The target is Immunity protein 53, from Bradyrhizobium.

Target sequence: MGYADADPPYKLQDVGDVLERLERWYAAQCNGDWEHTYGITIETLDNPGWNFKVELRDTYLSGRTFEEVAEPQSSDHRKFFHCRVKDDVFAGACPPDRLGEVISIFLRGAETRSAEQIEKLAR

Starting minibinder sequence: NDSDEQMDKFMIDVYKYFIRYLERELRESGGEGAEELQESLDYWREQFKNFLRKRKRRRAAAQ

This is the structural model for those sequences.
Amino acid sequence: MGYADADPPYKLQDVGDVLERLERWYAAQCNGDWEHTYGITIETLDNPGWNFKVELRDTYLSGRTFEEVAEPQSSDHRKFFHCRVKDDVFAGACPPDRLGEVISIFLRGAETRSAEQIEKLAR
Amino acid sequence: NDSDEQMDKFMIDVYKYFIRYLERELRESGGEGAEELQESLDYWREQFKNFLRKRKRRRAAAQ
Repeated sequence: MGYADADPPYKLQDVGDVLERLERWYAAQCNGDWEHTYGITIETLDNPGWNFKVELRDTYLSGRTFEEVAEPQSSDHRKFFHCRVKDDVFAGACPPDRLGEVISIFLRGAETRSAEQIEKLAR
Repeated sequence: NDSDEQMDKFMIDVYKYFIRYLERELRESGGEGAEELQESLDYWREQFKNFLRKRKRRRAAAQ
């Protein structure tokens, strides 16, 4: 009911929400040290598409298990979608119109925590 | 730099994964849909070659 009321393709709201959440996550990692060594990278690909990278070393996400997302694609051979965490790096690659989805996948993992893990970070 | 290296290694793995997936699908197709799978495979092999060519040029220019 609620979500079905929204005009289906409202990409501007999705992008705005995702961007604001990414900004908050990044700001929360900035402690005078992490942001001078690590960070976030967004690049275009000429496939075409996007690369998205977050370095996780020295964050609460370091060492956490992430189930790799790799979509088989239809006969449209320009469609790839892949998200992975390896060596404390979240990386995603996607078509031109799915960057927000890659970032959302990262954020859902970063924001979905047990109460115990949230309590540990607050200490 | 190290950031470019991390992204390059990820993309190499993405290309390899997708090419291997298409190769497996083609072997298992039994003929049906094989032409479309071959076209996709040829496309992604060319994209991978182009990526590696550009990576080589970038690394040479940075040296």

Every structure and every effect on binding reported here comes from computation, not experiment.

The first candidate carries S3K, in helix 1 of the binder, where the serine hydrogen-bonds to target K53. In which direction does affinity shift?

Neither; affinity is likely about unchanged. The lysine forms a salt bridge with target E55 and a hydrogen bond to the backbone of target T37, while its own backbone bonds to K53. The cost of immobilizing a flexible side chain may offset these gains. The starting design remains the parent, the best design so far, on which each candidate is built.

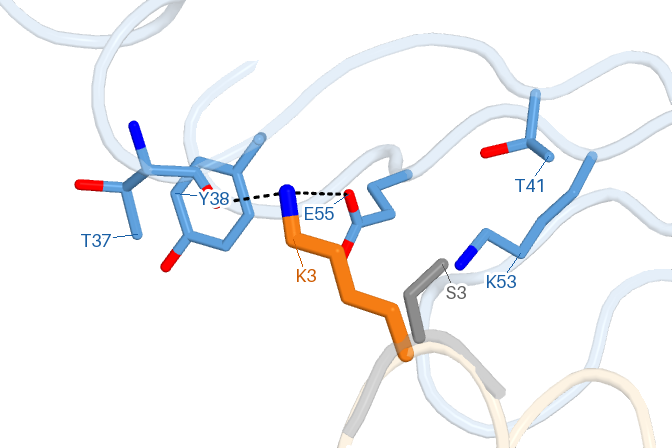
S3K near target T37, K53 and E55, with the old side chain gray, the new one orange and target residues blue. In every panel, a dashed line is a polar contact in that particular model; only those that persist from model to model count as bonds in the text.

Q6M and F10L come together in helix 1. Binder Q6 rests on target V89, and binder F10 lies against target H82, R84, A91, G92 and A93. Does the pair weaken or strengthen the grip?

It is predicted to weaken it greatly, and the parent stays. The model cannot place this binder reliably. Leucine may cover the target's strands less fully than a broad aromatic ring, although this candidate cannot separate the two mutations.

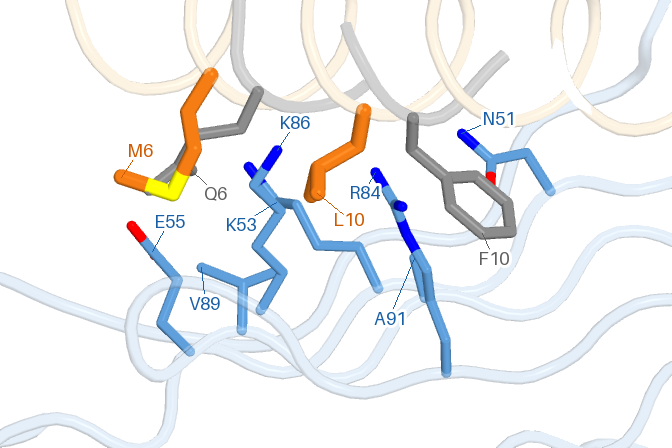
F10L and Q6M beside target R84, V89 and A91.

Q6L and F10N alter the same two positions, joined by Y43L in helix 2, where the tyrosine hydrogen-bonds to the backbone of target N47 and touches target H77 and R78. How well does this candidate bind?

Probably far less well than the parent, so it is dropped. No dependable bound arrangement emerges. Removing an aromatic ring from each helix plausibly loosens the hold on both the strands and the loops of the target.

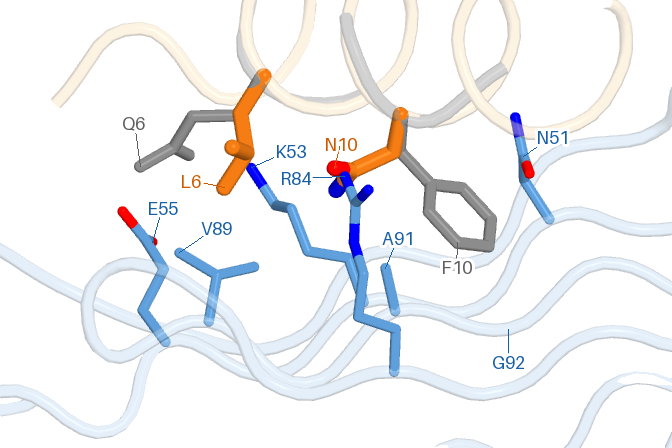
F10N and Q6L overlaid on the parent's pose, near target R84, V89 and A91.

Binder M7 leans on target N51 and K53, binder Y15 hydrogen-bonds to target N47, and binder W44 nestles against target H77, R78 and F80, bonding to the H77 backbone. With M7S, Y15N and W44L swapped in, does the binder hold on any differently?

Yes, it is expected to lose much of its hold, and the parent stands. Its position on the target becomes uncertain. All three side chains shrink, which probably leaves gaps, but their individual costs are unknown.

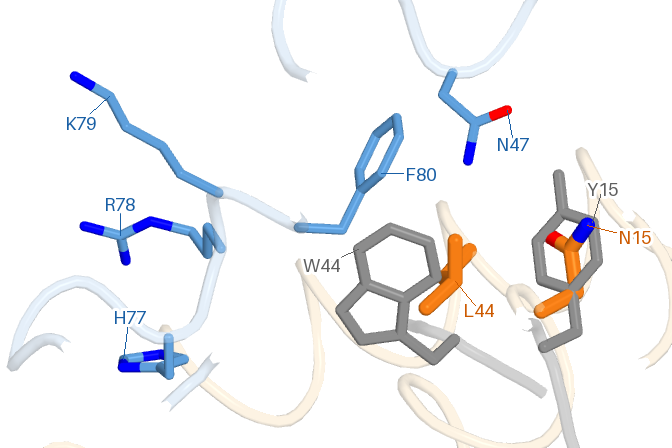
W44L and Y15N with target N47, H77, R78 and F80.

The next candidate combines M11V, E36Y and Y43E. Binder M11 touches target L45, N51 and A93; in helix 2, E36 has no consistent partner and Y43 meets target N47, H77 and R78. Which way does affinity move?

Downward; affinity likely drops steeply, and none of these mutations is kept. With no trustworthy complex to inspect, one can only suggest that valine lacks methionine's reach, or that glutamate is a poor substitute for the tyrosine ring.

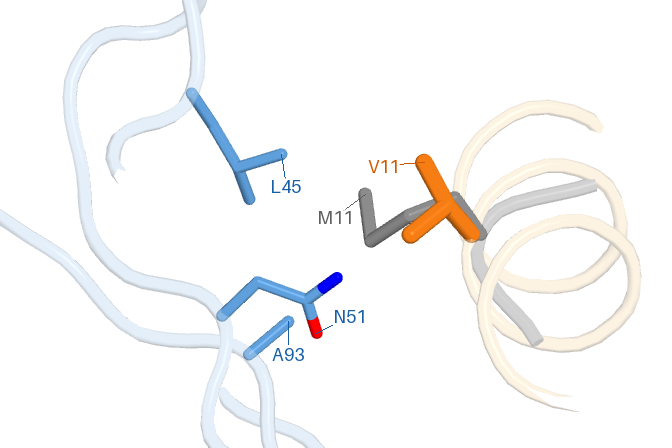
M11V facing target L45, N51 and A93.

S40A, N50R and K54A all lie in helix 2. Binder S40 touches target H77, binder N50 makes no lasting contact, and binder K54 forms a salt bridge with target D46. Do these mutations loosen or tighten the grip?

They are predicted to tighten it, and this candidate becomes the parent. Binder R50 takes over the bridge to D46, A54 has no regular partner, and A40 still touches H77. In helix 1, S3 gains a hydrogen bond to target E55. Arginine at 50 may be better placed for the aspartate, and alanine favors a helix, but the gain belongs to the three together.

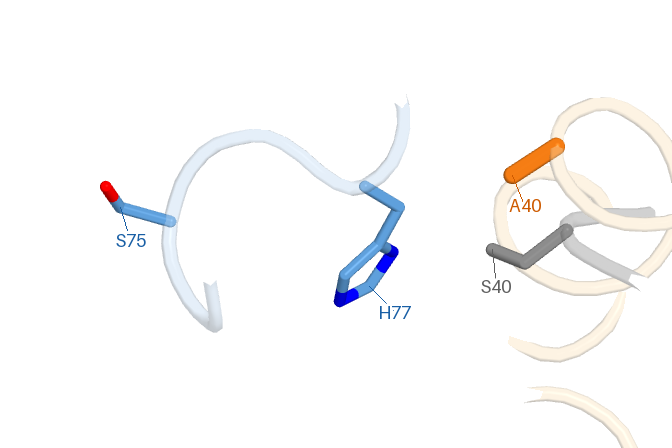
S40A next to target S75 and H77.

In this parent, S3 hydrogen-bonds to target K53 and E55, binder F10 covers the strands around target G92, and binder Y21, further along helix 1, rests on target P72. After S3T, F10I and Y21F, how well does it bind?

Probably much less well than before, so the parent is retained. The model finds no convincing placement. The changes look conservative, yet branched isoleucine may fit poorly where a flat ring lay, and the other two could contribute.

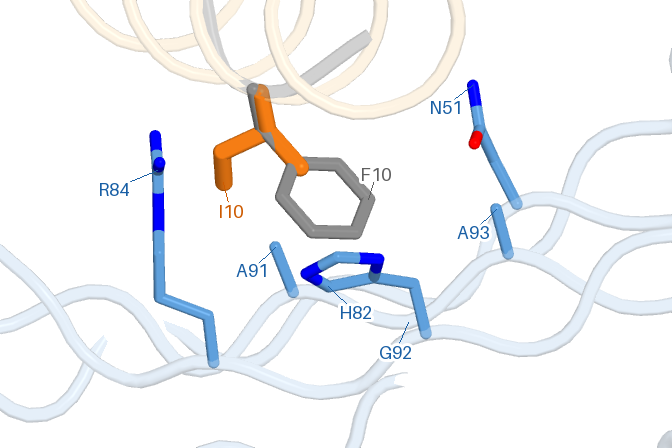
F10I superimposed on the parent's pose, among target H82, R84, A91, G92 and A93.

F10E alone replaces the ring that contacts target H82, R84 and A91 through A93. Does the binder's hold change?

Yes, the modelled hold falls sharply, with no reliable docked structure, and the mutation is discarded. This time the loss traces to position 10. Even with target R84 nearby, glutamate probably pays heavily to shed water against the alanines and glycine, while offering little nonpolar surface.

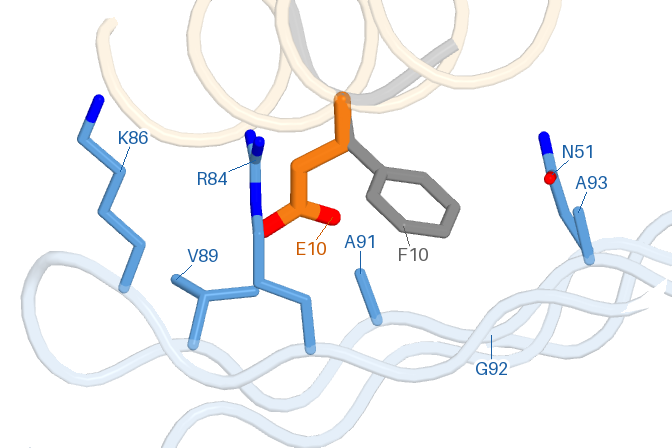
F10E laid onto the parent's pose, near target R84, A91, G92 and A93.

Binder K9, in helix 1, only grazes target R84. Does K9R send affinity up or down?

Neither; affinity likely stays about level, and the parent is unchanged. Arginine also just brushes R84, and binder Q6 loses a contact with target D87. Exchanging one positive residue for another at the rim appears to matter little.

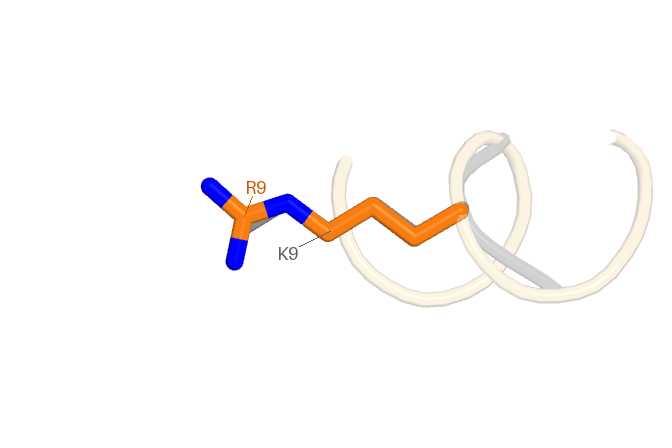
K9R on the binder, with no target residue close enough to be drawn.

In helix 2, L37 touches target H77, and binder Q47 hydrogen-bonds to target N47. Do L37M and Q47N strengthen or weaken the grip?

They weaken the computed grip and are not carried forward. The methionine finds no stable contact, and the new asparagine scarcely reaches target N47. Binder M11 also parts from target F80, and binder F18 from target H77 and K79, suggesting a shift in how the binder meets that loop.

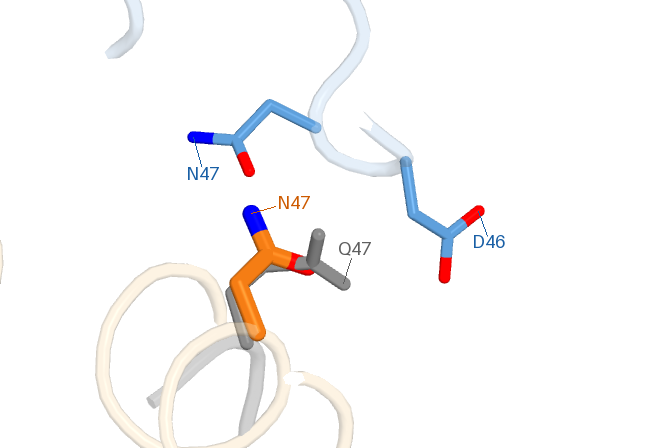
Binder mutation Q47N opposite target D46 and N47.

K9R returns with Y21L and R50W. Binder K9 skims target R84, binder Y21 sits on target P72, and binder R50 pairs with target D46. How does binding compare with the parent's?

It is probably far weaker, and the candidate is set aside. Its binding geometry is unresolved. Since K9R alone changes little, suspicion falls on the other two: tryptophan cannot make the salt bridge, and leucine offers the proline no ring.

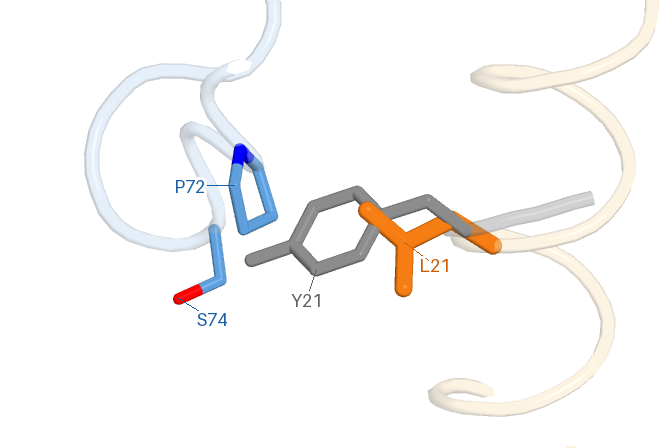
Y21L alongside target P72 and S74.

V14Y, Y21W and Y43W each enlarge a side chain. V14, in helix 1, touches target F80 and H82; binder Y21 touches target P72; binder Y43 bonds to the backbone of target N47. Does this candidate hold on differently?

Yes, it is predicted to hold on far less well, so the parent remains. No credible complex results. Crowding is a reasonable guess, particularly where tyrosine replaces a small valine, but no single mutation can be blamed.

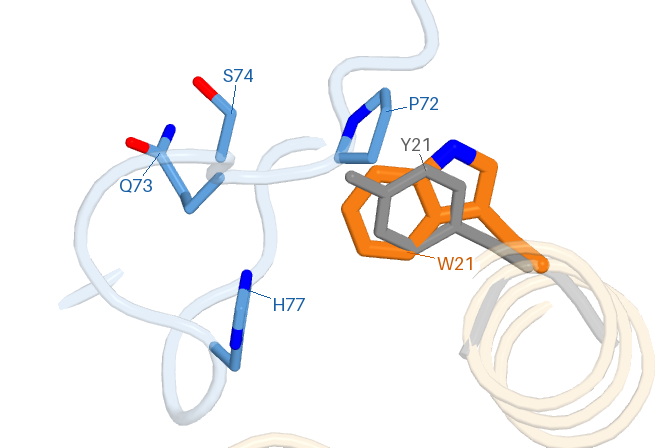
Y21W placed on the parent's pose, with target P72, Q73, S74 and H77.

Now Q47N comes by itself, shortening the binder glutamine that hydrogen-bonds to target N47. In which direction does affinity go?

Downward; affinity likely drops, and glutamine stays. The hydrogen bond gives way to a marginal contact, and binder M11 and F18 lose the same loop contacts as when L37M is present. Q47N is therefore sufficient for those losses, probably because its amide falls one methylene short.

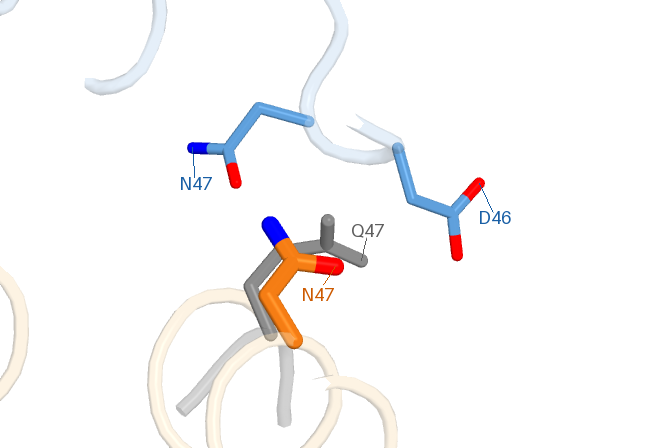
Q47N on the binder, shown with target D46 and N47.

S3K is paired with Y21L. The parent's serine hydrogen-bonds to target K53 and E55, and its tyrosine lies on target P72. Is the grip weaker or stronger?

Weaker, by prediction, so neither mutation is adopted. Binder K3 makes a salt bridge to E55 and a backbone bond to K53, and binder L21 still touches P72. However, binder D4 loses its salt bridge with K53 and sits near the like-charged target E43. Either this rearrangement of charges or the smaller side chain at 21 could be responsible.

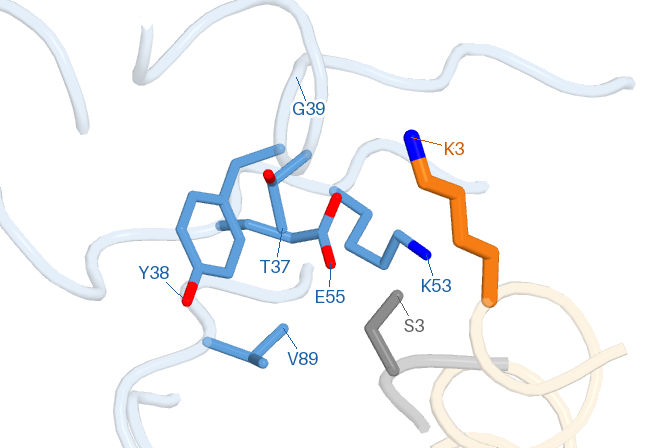
S3K amid target T37, K53, E55 and V89.

Binder Q6 contacts target D87 and V89, while Y17, on the same helix, contacts target A70 and H82. After Q6I and Y17T, how well does the binder bind?

Probably better than before, making this the new parent. Isoleucine keeps both partners, threonine hardly reaches H82, and binder Y21 picks up target Q73. Binder M11 loses target F80, and binder Q47 its hydrogen bond to target N47. Isoleucine may suit the nonpolar V89, but the contacts do not clearly explain the gain or assign it to either mutation.

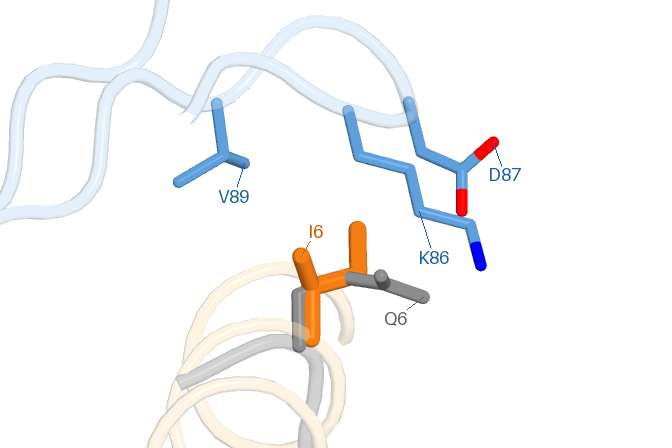
Q6I by target K86, D87 and V89.

L22, in helix 1, rests against target H77. If we swap in L22Y, does the hold differ?

Yes, the expected hold is much poorer, and leucine is kept. The tyrosine touches target P72 and hydrogen-bonds to the backbone of target Q73. Meanwhile binder V14 and Y15 both lose target F80, and Y15 no longer packs against target N47. The larger ring may gain its contacts by displacing the helix from more useful ones.

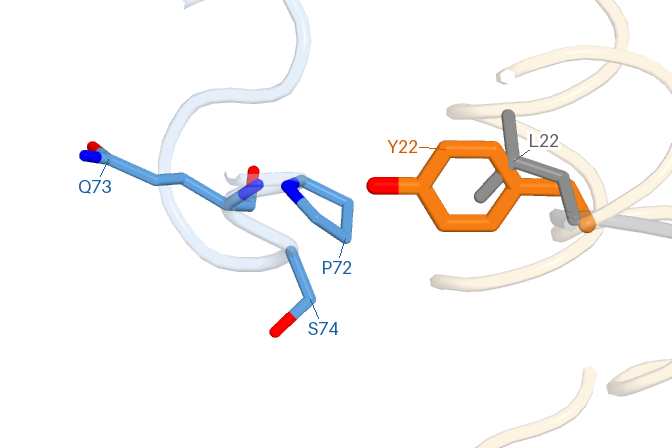
L22Y near target P72, Q73 and S74, with the parent laid onto the candidate's pose.

Binder Y15 hydrogen-bonds to target N47 and lies against both that residue and target F80. Which way does Y15L shift affinity?

Downward; affinity likely falls, and the parent keeps its tyrosine. Leucine makes only glancing contact with F80, though binder M11 gains target N51. Shorter and lacking a hydroxyl, leucine presumably cannot span the two target loops.

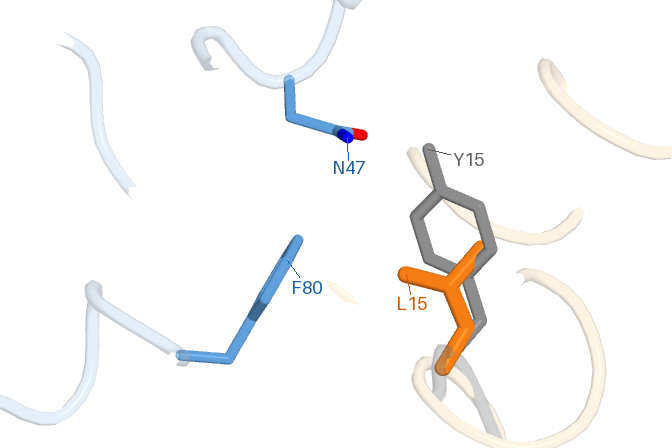
Y15L with target N47 and F80.

F18, in helix 1, lies against target H77, K79 and F80. Does F18K weaken or strengthen the grip?

It is predicted to strengthen it, and the mutation is kept. The lysine hydrogen-bonds to the backbone of target S74, D76 and K79. Binder Y21 and L22 gain target S74 and S75 respectively, while binder V14 and Y15 lose target F80 and L22 loses target H77. The loop's carbonyl oxygens probably gather around the ammonium group, accepting hydrogen bonds that a phenyl ring cannot supply.

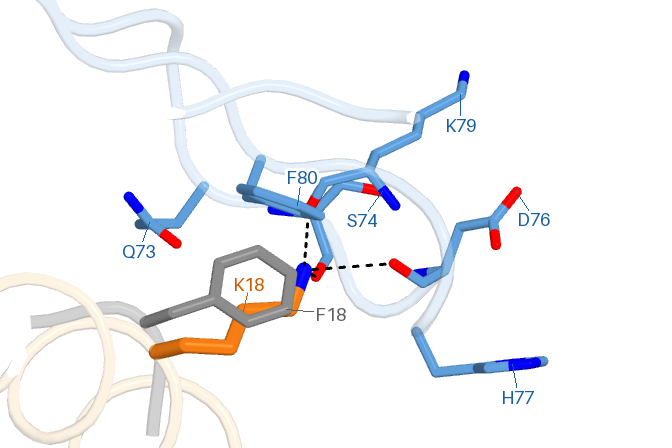
F18K with target S74, D76, H77, K79 and F80.

The F18K candidate is the best design overall and is predicted to bind far better than the start. It carries Q6I, Y17T, F18K, S40A, N50R and K54A.

Final sequence: NDSDEIMDKFMIDVYKTKIRYLERELRESGGEGAEELQEALDYWREQFKRFLRARKRRRAAAQ

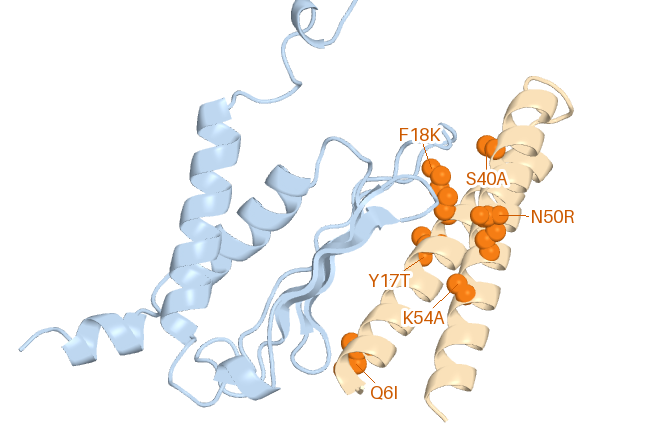
The whole final complex, with the target pale blue, the binder pale orange and the side chains that differ from the start as orange spheres.

Against the target's strands, the predictions favor a nonpolar face on helix 1: phenylalanine at 10 over target H82, R84 and A91 through A93, flanked by binder I6, M7, M11 and V14. Of these, only position 10 is tested alone. Polar partners border the patch, with binder S3 and D4 at target K53, S3 also at target E55, and binder D13 at target R84.

At the loops, the predictions favor hydrogen-bonding side chains with enough reach: lysine at 18 for the backbone of target S74, D76 and K79, tyrosine at 15 for target N47, and glutamine at 47 beside target D46 and N47. The favored design also has binder Y43 and W44 against target H77 and binder R50 paired with D46, though the evidence for these comes from combined mutations.

The predictions argue against glutamate at binder position 10, tyrosine at 22, leucine at 15 and asparagine at 47, and every candidate that gives up F10 is computed to bind far less well. They favor an aromatic ring where the target presents its strands, and a charged hydrogen-bond donor where its loop presents backbone oxygens.